The starting design was a 74-residue minibinder, modelled with its second and third helices lying against elongation factor P hydroxylase from Gammaproteobacteria.

Target sequence: MNARFLEKTFHDVFFSAYNTVLKGGFEEPFYLAQDPQGISQIQYRYDYPSSALHEVSHWCVAGPQRRQQDDFGYWYAEDGRSLEQQKEFEKFEVQPQAYECLLHWSCGMRFDVSVDNLALPDYDASPFRNAVLQRALELIENGIPERVLAYATALYVNHYQAPAASLLSHLRECHENYCR

Starting binder sequence: MSELEKQKEELINLFKEFEKMVDDPKIKKMLELFRKDVEEIESFFELEQNAYHAYAFLEVVKPIIERKRKEENQ

Co-folded model of the target and the binder:
């Protein structure tokens, strides 16, 4: 997967309506609510496609008020979370990582959850992964939010050269294959 | 009041209660932003999606409030 493909597709779908760009080359991810030209930037790590989709997914859960704040107004970014803090943080991460799961599958990328906690090197992510995959199934079956659906559709059409109408059946198949 | 507005008001009021219990201005601002995003919701689908994430955020905040209350009472 090429990060430039993700950027071009993002800009085609969202730049006109949201005044927002997806931009790589950064050491650390960040959402910049307004650059000097008044444009919002979703900044992802280096040229990593998974980092790009991870940050887009967090942008997709953020409502219009949170999108006016640097890093969506989020203050809690402590590395080395305790086991209890990690379990609570994961509840907050289920929705955005479920969106990320759908975006990965829309452009032929493999998916696994992101724990991002070096203080817990032997941490069992299975409960978190199961919650994310269950939420992804709920989205496929009950409806995918507008921004996620628009980007997933554009990624799918551009990557697979397939009709937009076949996206949901494709995602359903990906979910079935993952859970075998 | 419509059922949508009733459910929105329940979530909004819950966030207002957390805002009163929080000292940290960054957490308070985040709670405010979530509440204001709920105020803009116009469908049950949007509310379900937002509430899923919003309730999860409250679960992150709750232990922080409890820990600080314990520290102040020591």
């Amino acid at each position: 997967m090429n990060a430039r493909f993700l950027e071009k597709t993002f800009h085609d779908v969202f730049f006109s309506a949201y005044n927002t760009v997806l931009k790589g080359g950064f050491e650390e991810p960040f959402y910049l609510a307004q650059d000097p030209q008044g444009i919002s930037q979703i900044q992802y790590r280096y040229d990593y496609p998974s980092s790009a989709l991870h940050e887009v997914s967090h942008w997709c859960v953020a409502g219009p008020q949170r999108r006016q704040q640097d890093d969506f107004g989020y203050w809690y970014a402590e590395d080395g979370r305790s086991l209890e803090q990690q379990k609570e943080f994961e509840k907050f991460e289920v929705q955005p990582q479920a969106y990320e799961c759908l975006l990965h599958w829309s452009c032929g990328m493999r998916f696994d959850v992101s724990v991002d906690n070096l203080a817990l090197p032997d941490y069992d992510a299975s409960p978190f992964r199961n919650a994310v995959l269950q939420r992804a199934l709920e989205l496929i079956e009950n409806g995918i939010p507008e921004r996620v659906l628009a980007y997933a559709t554009a990624l799918y059409v551009n990557h697979y050269q397939a009709p937009a109408a076949s996206l949901l059946s494709h995602l359903r198949e990906c979910h079935e294959n993952y859970c075998r | 009041m419509s059922e949508l507005e009733k459910q929105k008001e329940e979530l909004i009021n819950l966030f207002k209660e957390f805002e009163k219990m929080v000292d940290d201005p960054k957490i308070k601002k985040m709670l405010e932003l979530f509440r204001k995003d709920v105020e803009e919701i116009e469908s049950f689908f949007e509310l379900e999606q937002n509430a899923y994430h919003a309730y999860a955020f409250l679960e992150v905040v709750k232990p922080i409030i409890e820990r600080k209350r314990k520290e102040e009472n020591q």

Binder helix 2 ran along the target's stretch from Gly63 to Trp75. Helix 3 crossed the target helix bearing Phe92 and Gln95, reaching target Arg135 and the loop at Pro145. Every structure and binding effect described here was computed, with no experiment behind it. Each round made replacements in the binder and was compared with the best design so far, called the reference.

In round 1, L33R was predicted to reduce affinity sharply. Leu33 had rested against target Gln65, Arg66 and Gln69. Arginine kept those neighbours and added hydrogen bonds to the target's Gln65 backbone, Gln68 and Gln69, but binder Met30 lost touch with target Trp75. Placing a positive charge beside target Arg66 and burying a polar group may have cost more than the new bonds repaid.

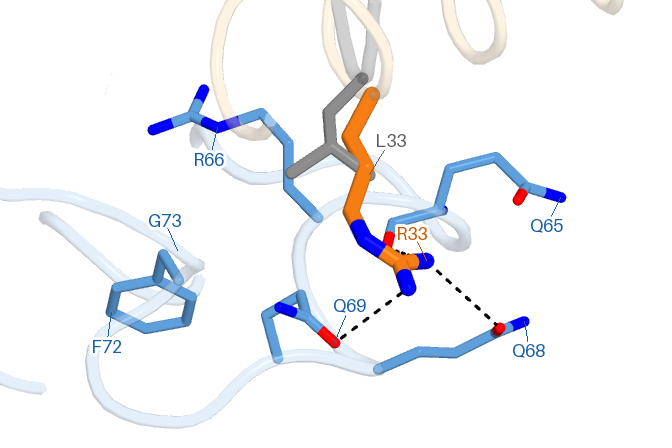
L33R near target Gln65, Arg66, Gln68 and Gln69, with the old side chain gray, the new one orange and target residues blue. Only one of the repeated predictions is pictured each time, with dashes for its possible hydrogen bonds; some don't hold up in repeat predictions, and the text doesn't count them.

Round 2, E40K+E48A, yielded a binder expected to grip less firmly than the reference. Glu40 had touched target Pro64 and hydrogen-bonded to target Gln65, whereas lysine only grazed Gln65. Alanine could not maintain Glu48's salt bridge to target Arg135, and binder Gln49 traded its side-chain bonds to target Gln95 and Tyr99 for one to Arg135. Either replacement could have been responsible.

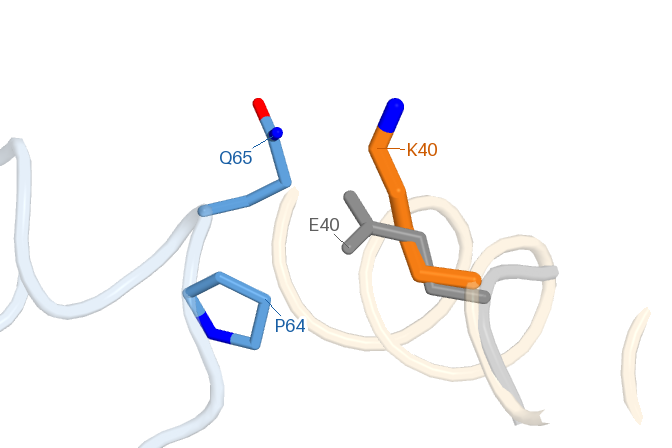
E40K beside target Pro64 and Gln65.

With I27K+F34L in round 3, predicted affinity fell steeply. Ile27 had leaned on target Trp75, which lysine hardly reached. Phe34 had spanned target Arg66 and Phe92, but the smaller leucine met only Arg66. Both replacements thus withdrew nonpolar surface from a target aromatic ring, a plausible shared explanation.

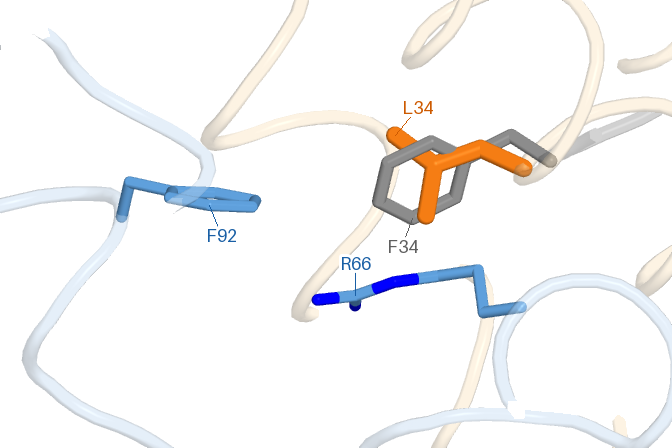
F34L with target Arg66 and Phe92.

I'd call round 4, E48D+E59V, a predicted loser for binding. Aspartate retained Glu48's charge but, being a carbon shorter, lost the bridge to target Arg135. Valine removed Glu59's like-charge encounter with target Glu88 and settled against target Lys91. That apparent relief did not rescue the pair, which suggests that reach matters at position 48.

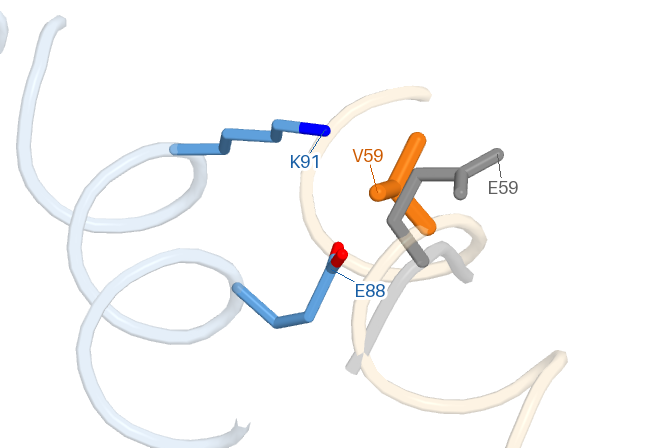
E59V near target Glu88 and Lys91.

Y52E, in round 5, disfavored binding in the model. The tyrosine had covered target Val94, Gln95 and Arg135. Glutamate gave up that coverage and formed a salt bridge to Arg135, while binder Glu48 lost its own. In effect, the design seems to have surrendered a broad ring contact merely to relocate an existing bridge.

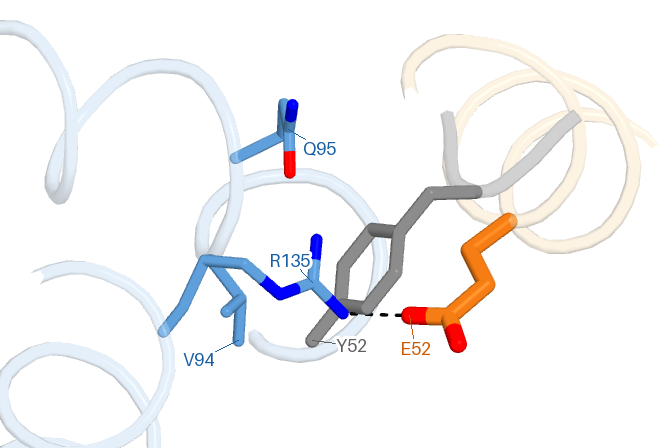
Y52E among target Val94, Gln95 and Arg135.

Round 6, K36N, was computed to be affinity-neutral. Asparagine lay against target Gln65 as lysine had, so neither the long chain nor its positive charge appeared necessary. The reference stayed unchanged.

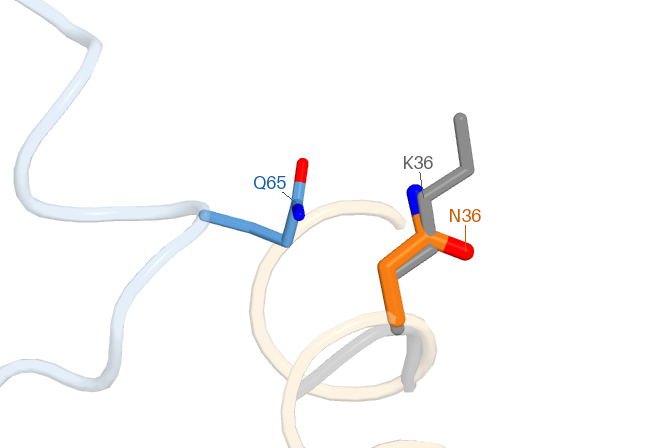
K36N next to target Gln65.

E40M, in round 7, gave a binder predicted to hold on about as firmly as the reference. Methionine dropped the hydrogen bond to target Gln65 but preserved the contact with target Pro64. Covering the proline may therefore be enough here. The replacement was not carried forward.

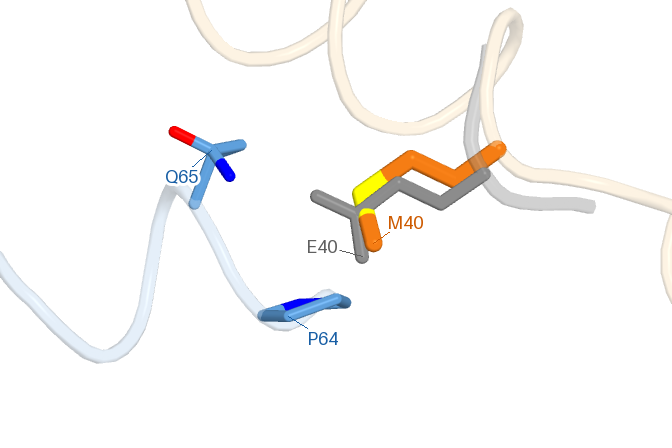
E40M beside target Pro64 and Gln65.

Under K36E+D37Q in round 8, expected affinity dropped heavily. Glutamate at 36 scarcely brushed target Gln65. Asp37 had hydrogen-bonded to the target backbone at Gly63 and Gln65, while the longer, neutral glutamine bonded at Val61 and Gly63 instead. A short carboxylate is well suited to backbone NH groups near the start of a helix. Since position 36 had tolerated asparagine, I suspect D37Q, although a new negative charge at 36 could also have contributed.

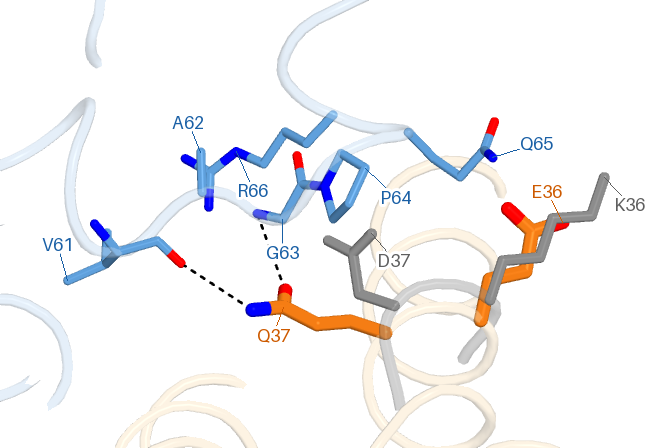
D37Q and K36E along target residues Val61 to Arg66.

Round 9, L33Q+F57D, was a clear loser by a wide predicted margin. The binder could not be placed reliably, so its new contacts are unknown. The pair removed the leucine beside target Arg66 and put a carboxylate where Phe57 had met target Phe92. Burying a charge against a nonpolar ring is usually costly, but the two effects could not be separated.

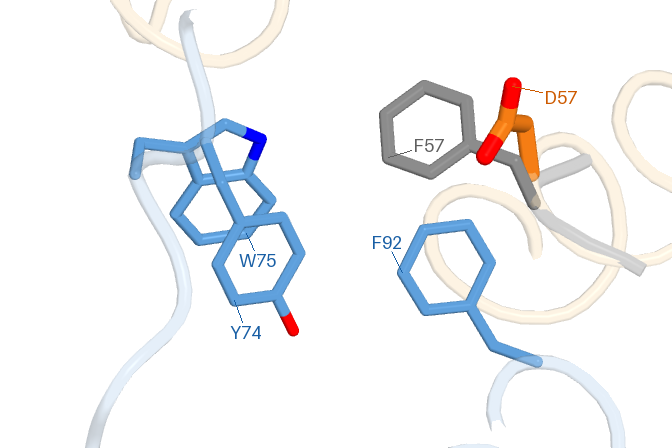
F57D near target Tyr74, Trp75 and Phe92, with the variant laid onto the earlier design's pose.

In round 10, L33K+I64T strongly disfavored binding in the calculation, and the binder's position was again uncertain. Threonine offered less nonpolar surface than Ile64 had presented to target Trp75. Lysine, like arginine and glutamine before it, made position 33 polar. Those results fit a preference for a hydrophobic residue there, though only arginine was tested alone.

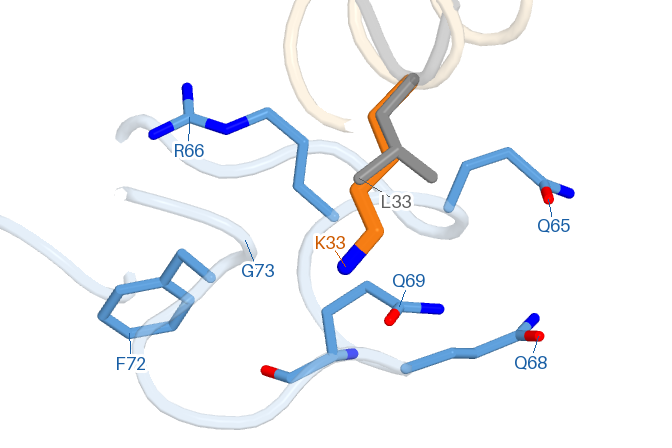
L33K near target Gln65, Arg66 and Gln69, with the variant laid onto the earlier design's pose.

I64L, in round 11, was neutral for modelled affinity and was not kept. Leucine met target Trp75 just as isoleucine had, suggesting that a hydrocarbon side chain of this size serves regardless of where it branches.

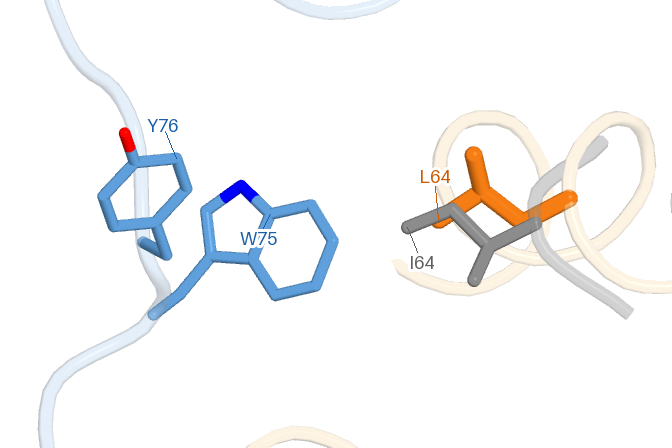
I64L with target Trp75 and Tyr76.

Round 12, F34R+E59T, yielded a binder expected to grip far less firmly, with no trustworthy binding arrangement. Threonine removed the negative charge near target Glu88. Arginine replaced the ring that had bridged target Arg66 and Phe92, potentially bringing positive charges together. Along with round 3, this hinted that position 34 needs its aromatic bulk, although both tests included another replacement.

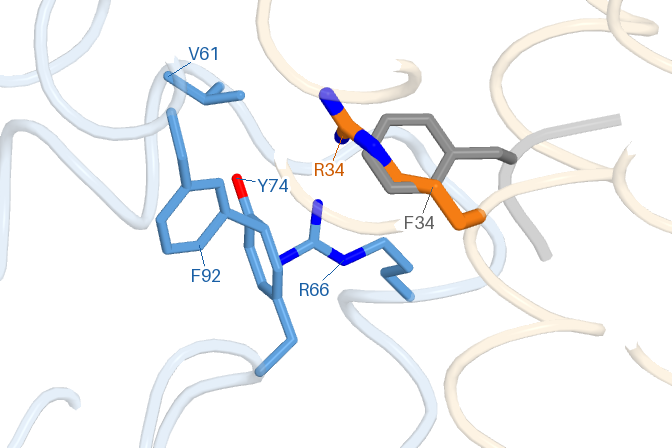
F34R among target Val61, Arg66, Tyr74 and Phe92.

With K26L+D37A in round 13, predicted affinity decreased greatly. Lys26 had only skimmed target Trp75, and leucine made no lasting contact. Alanine abandoned Asp37's backbone bonds to target Gly63 and Gln65, and nearby binder Phe34 and Glu40 lost interactions with target Arg66 and Gln65, respectively. Because Lys26 had touched so little, the missing aspartate was the likelier cause.

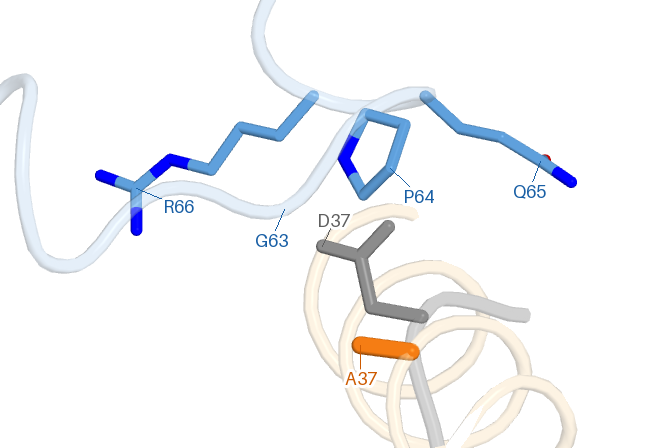
D37A facing target Gly63, Pro64, Gln65 and Arg66.

I'd call F57L, in round 14, neutral for predicted binding, and it was not adopted. Leucine still sat against target Phe92. Position 57 apparently could do without a ring if it remained hydrophobic, consistent with the poor showing of the aspartate-containing pair.

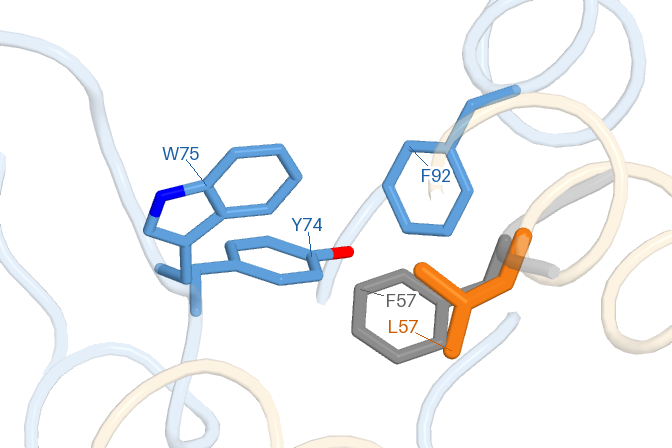
F57L near target Tyr74, Trp75 and Phe92.

E39G, in round 15, favored binding in the model and became the new reference. Neither glutamate nor glycine had a persistent target contact. Elsewhere, binder Asp37 gained a bond to the backbone of target Arg66, and binder His53 reached target Pro96. Glycine may have let helix 2 settle differently, but both contacts had also appeared in poorer designs, so they do not explain the gain.

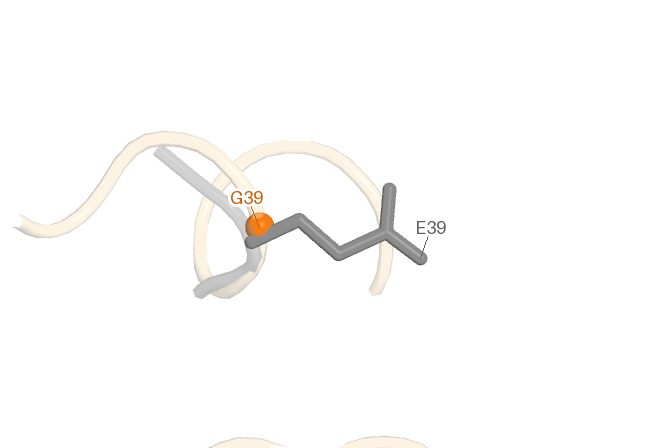
E39G, with no target residue close enough to be drawn.

Round 16 added E40Y+A56G to that reference, and the pair was predicted to enhance affinity, so it was kept. Tyrosine retained a hydrogen bond to target Gln65 while lying against both Gln65 and Pro64. Ala56 had contacted target Lys91 and Phe92, which glycine only grazed, yet binder Glu59 gained a salt bridge to Lys91. The ring may have improved coverage, and the missing methyl may have let helix 3 adjust, but neither replacement was tested alone.

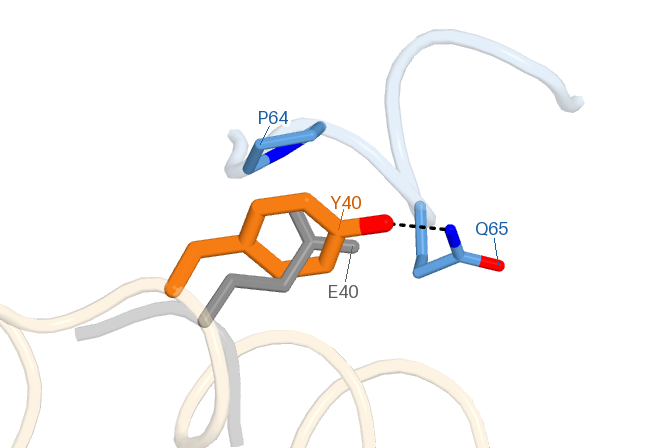
E40Y beside target Pro64 and Gln65.

The best design overall was E39G+E40Y+A56G, which had a confidently modelled interface and was predicted to bind better than the start.

Final binder sequence: MSELEKQKEELINLFKEFEKMVDDPKIKKMLELFRKDVGYIESFFELEQNAYHAYGFLEVVKPIIERKRKEENQ

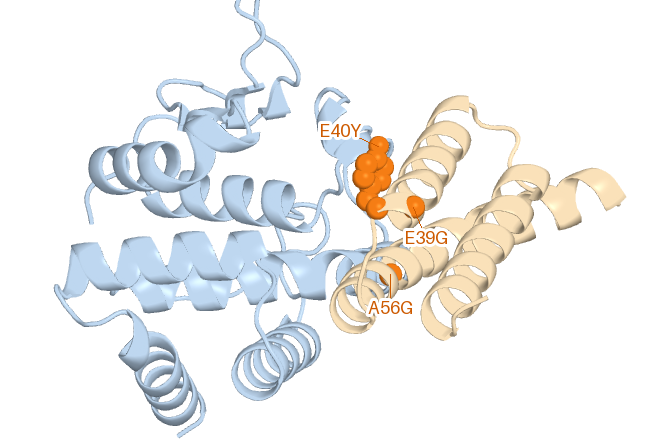
The whole final complex, with the target pale blue, the binder pale orange and side chains that differ from the start shown as orange spheres.

For this target, the predictions favor a hydrophobic centre flanked by well-placed polar groups. On binder helix 2, that means Leu33 and Phe34 against target Arg66, with the phenylalanine also reaching Phe92, and Asp37 engaging the target backbone at Gly63, Gln65 and Arg66. Position 40 suits a side chain that covers target Pro64. On helix 3, they favor Tyr52 over target Val94 and Gln95, and a glutamate at 48 long enough to reach target Arg135. Nonpolar residues seem preferred at 57, facing target Phe92, and at 27 and 64, facing target Trp75. Binder Phe45, Gln49 and His53 also carried the interface, but were never varied.

There was some predicted latitude: asparagine was tolerated at 36 and leucine at 57 or 64, while glycine helped at 39 and accompanied a gain at 56. The predictions argue against charged or polar residues at the hydrophobic positions, against trading Tyr52's ring for a salt bridge, and against altering Asp37 or shortening Glu48, although several of these warnings rest on paired replacements.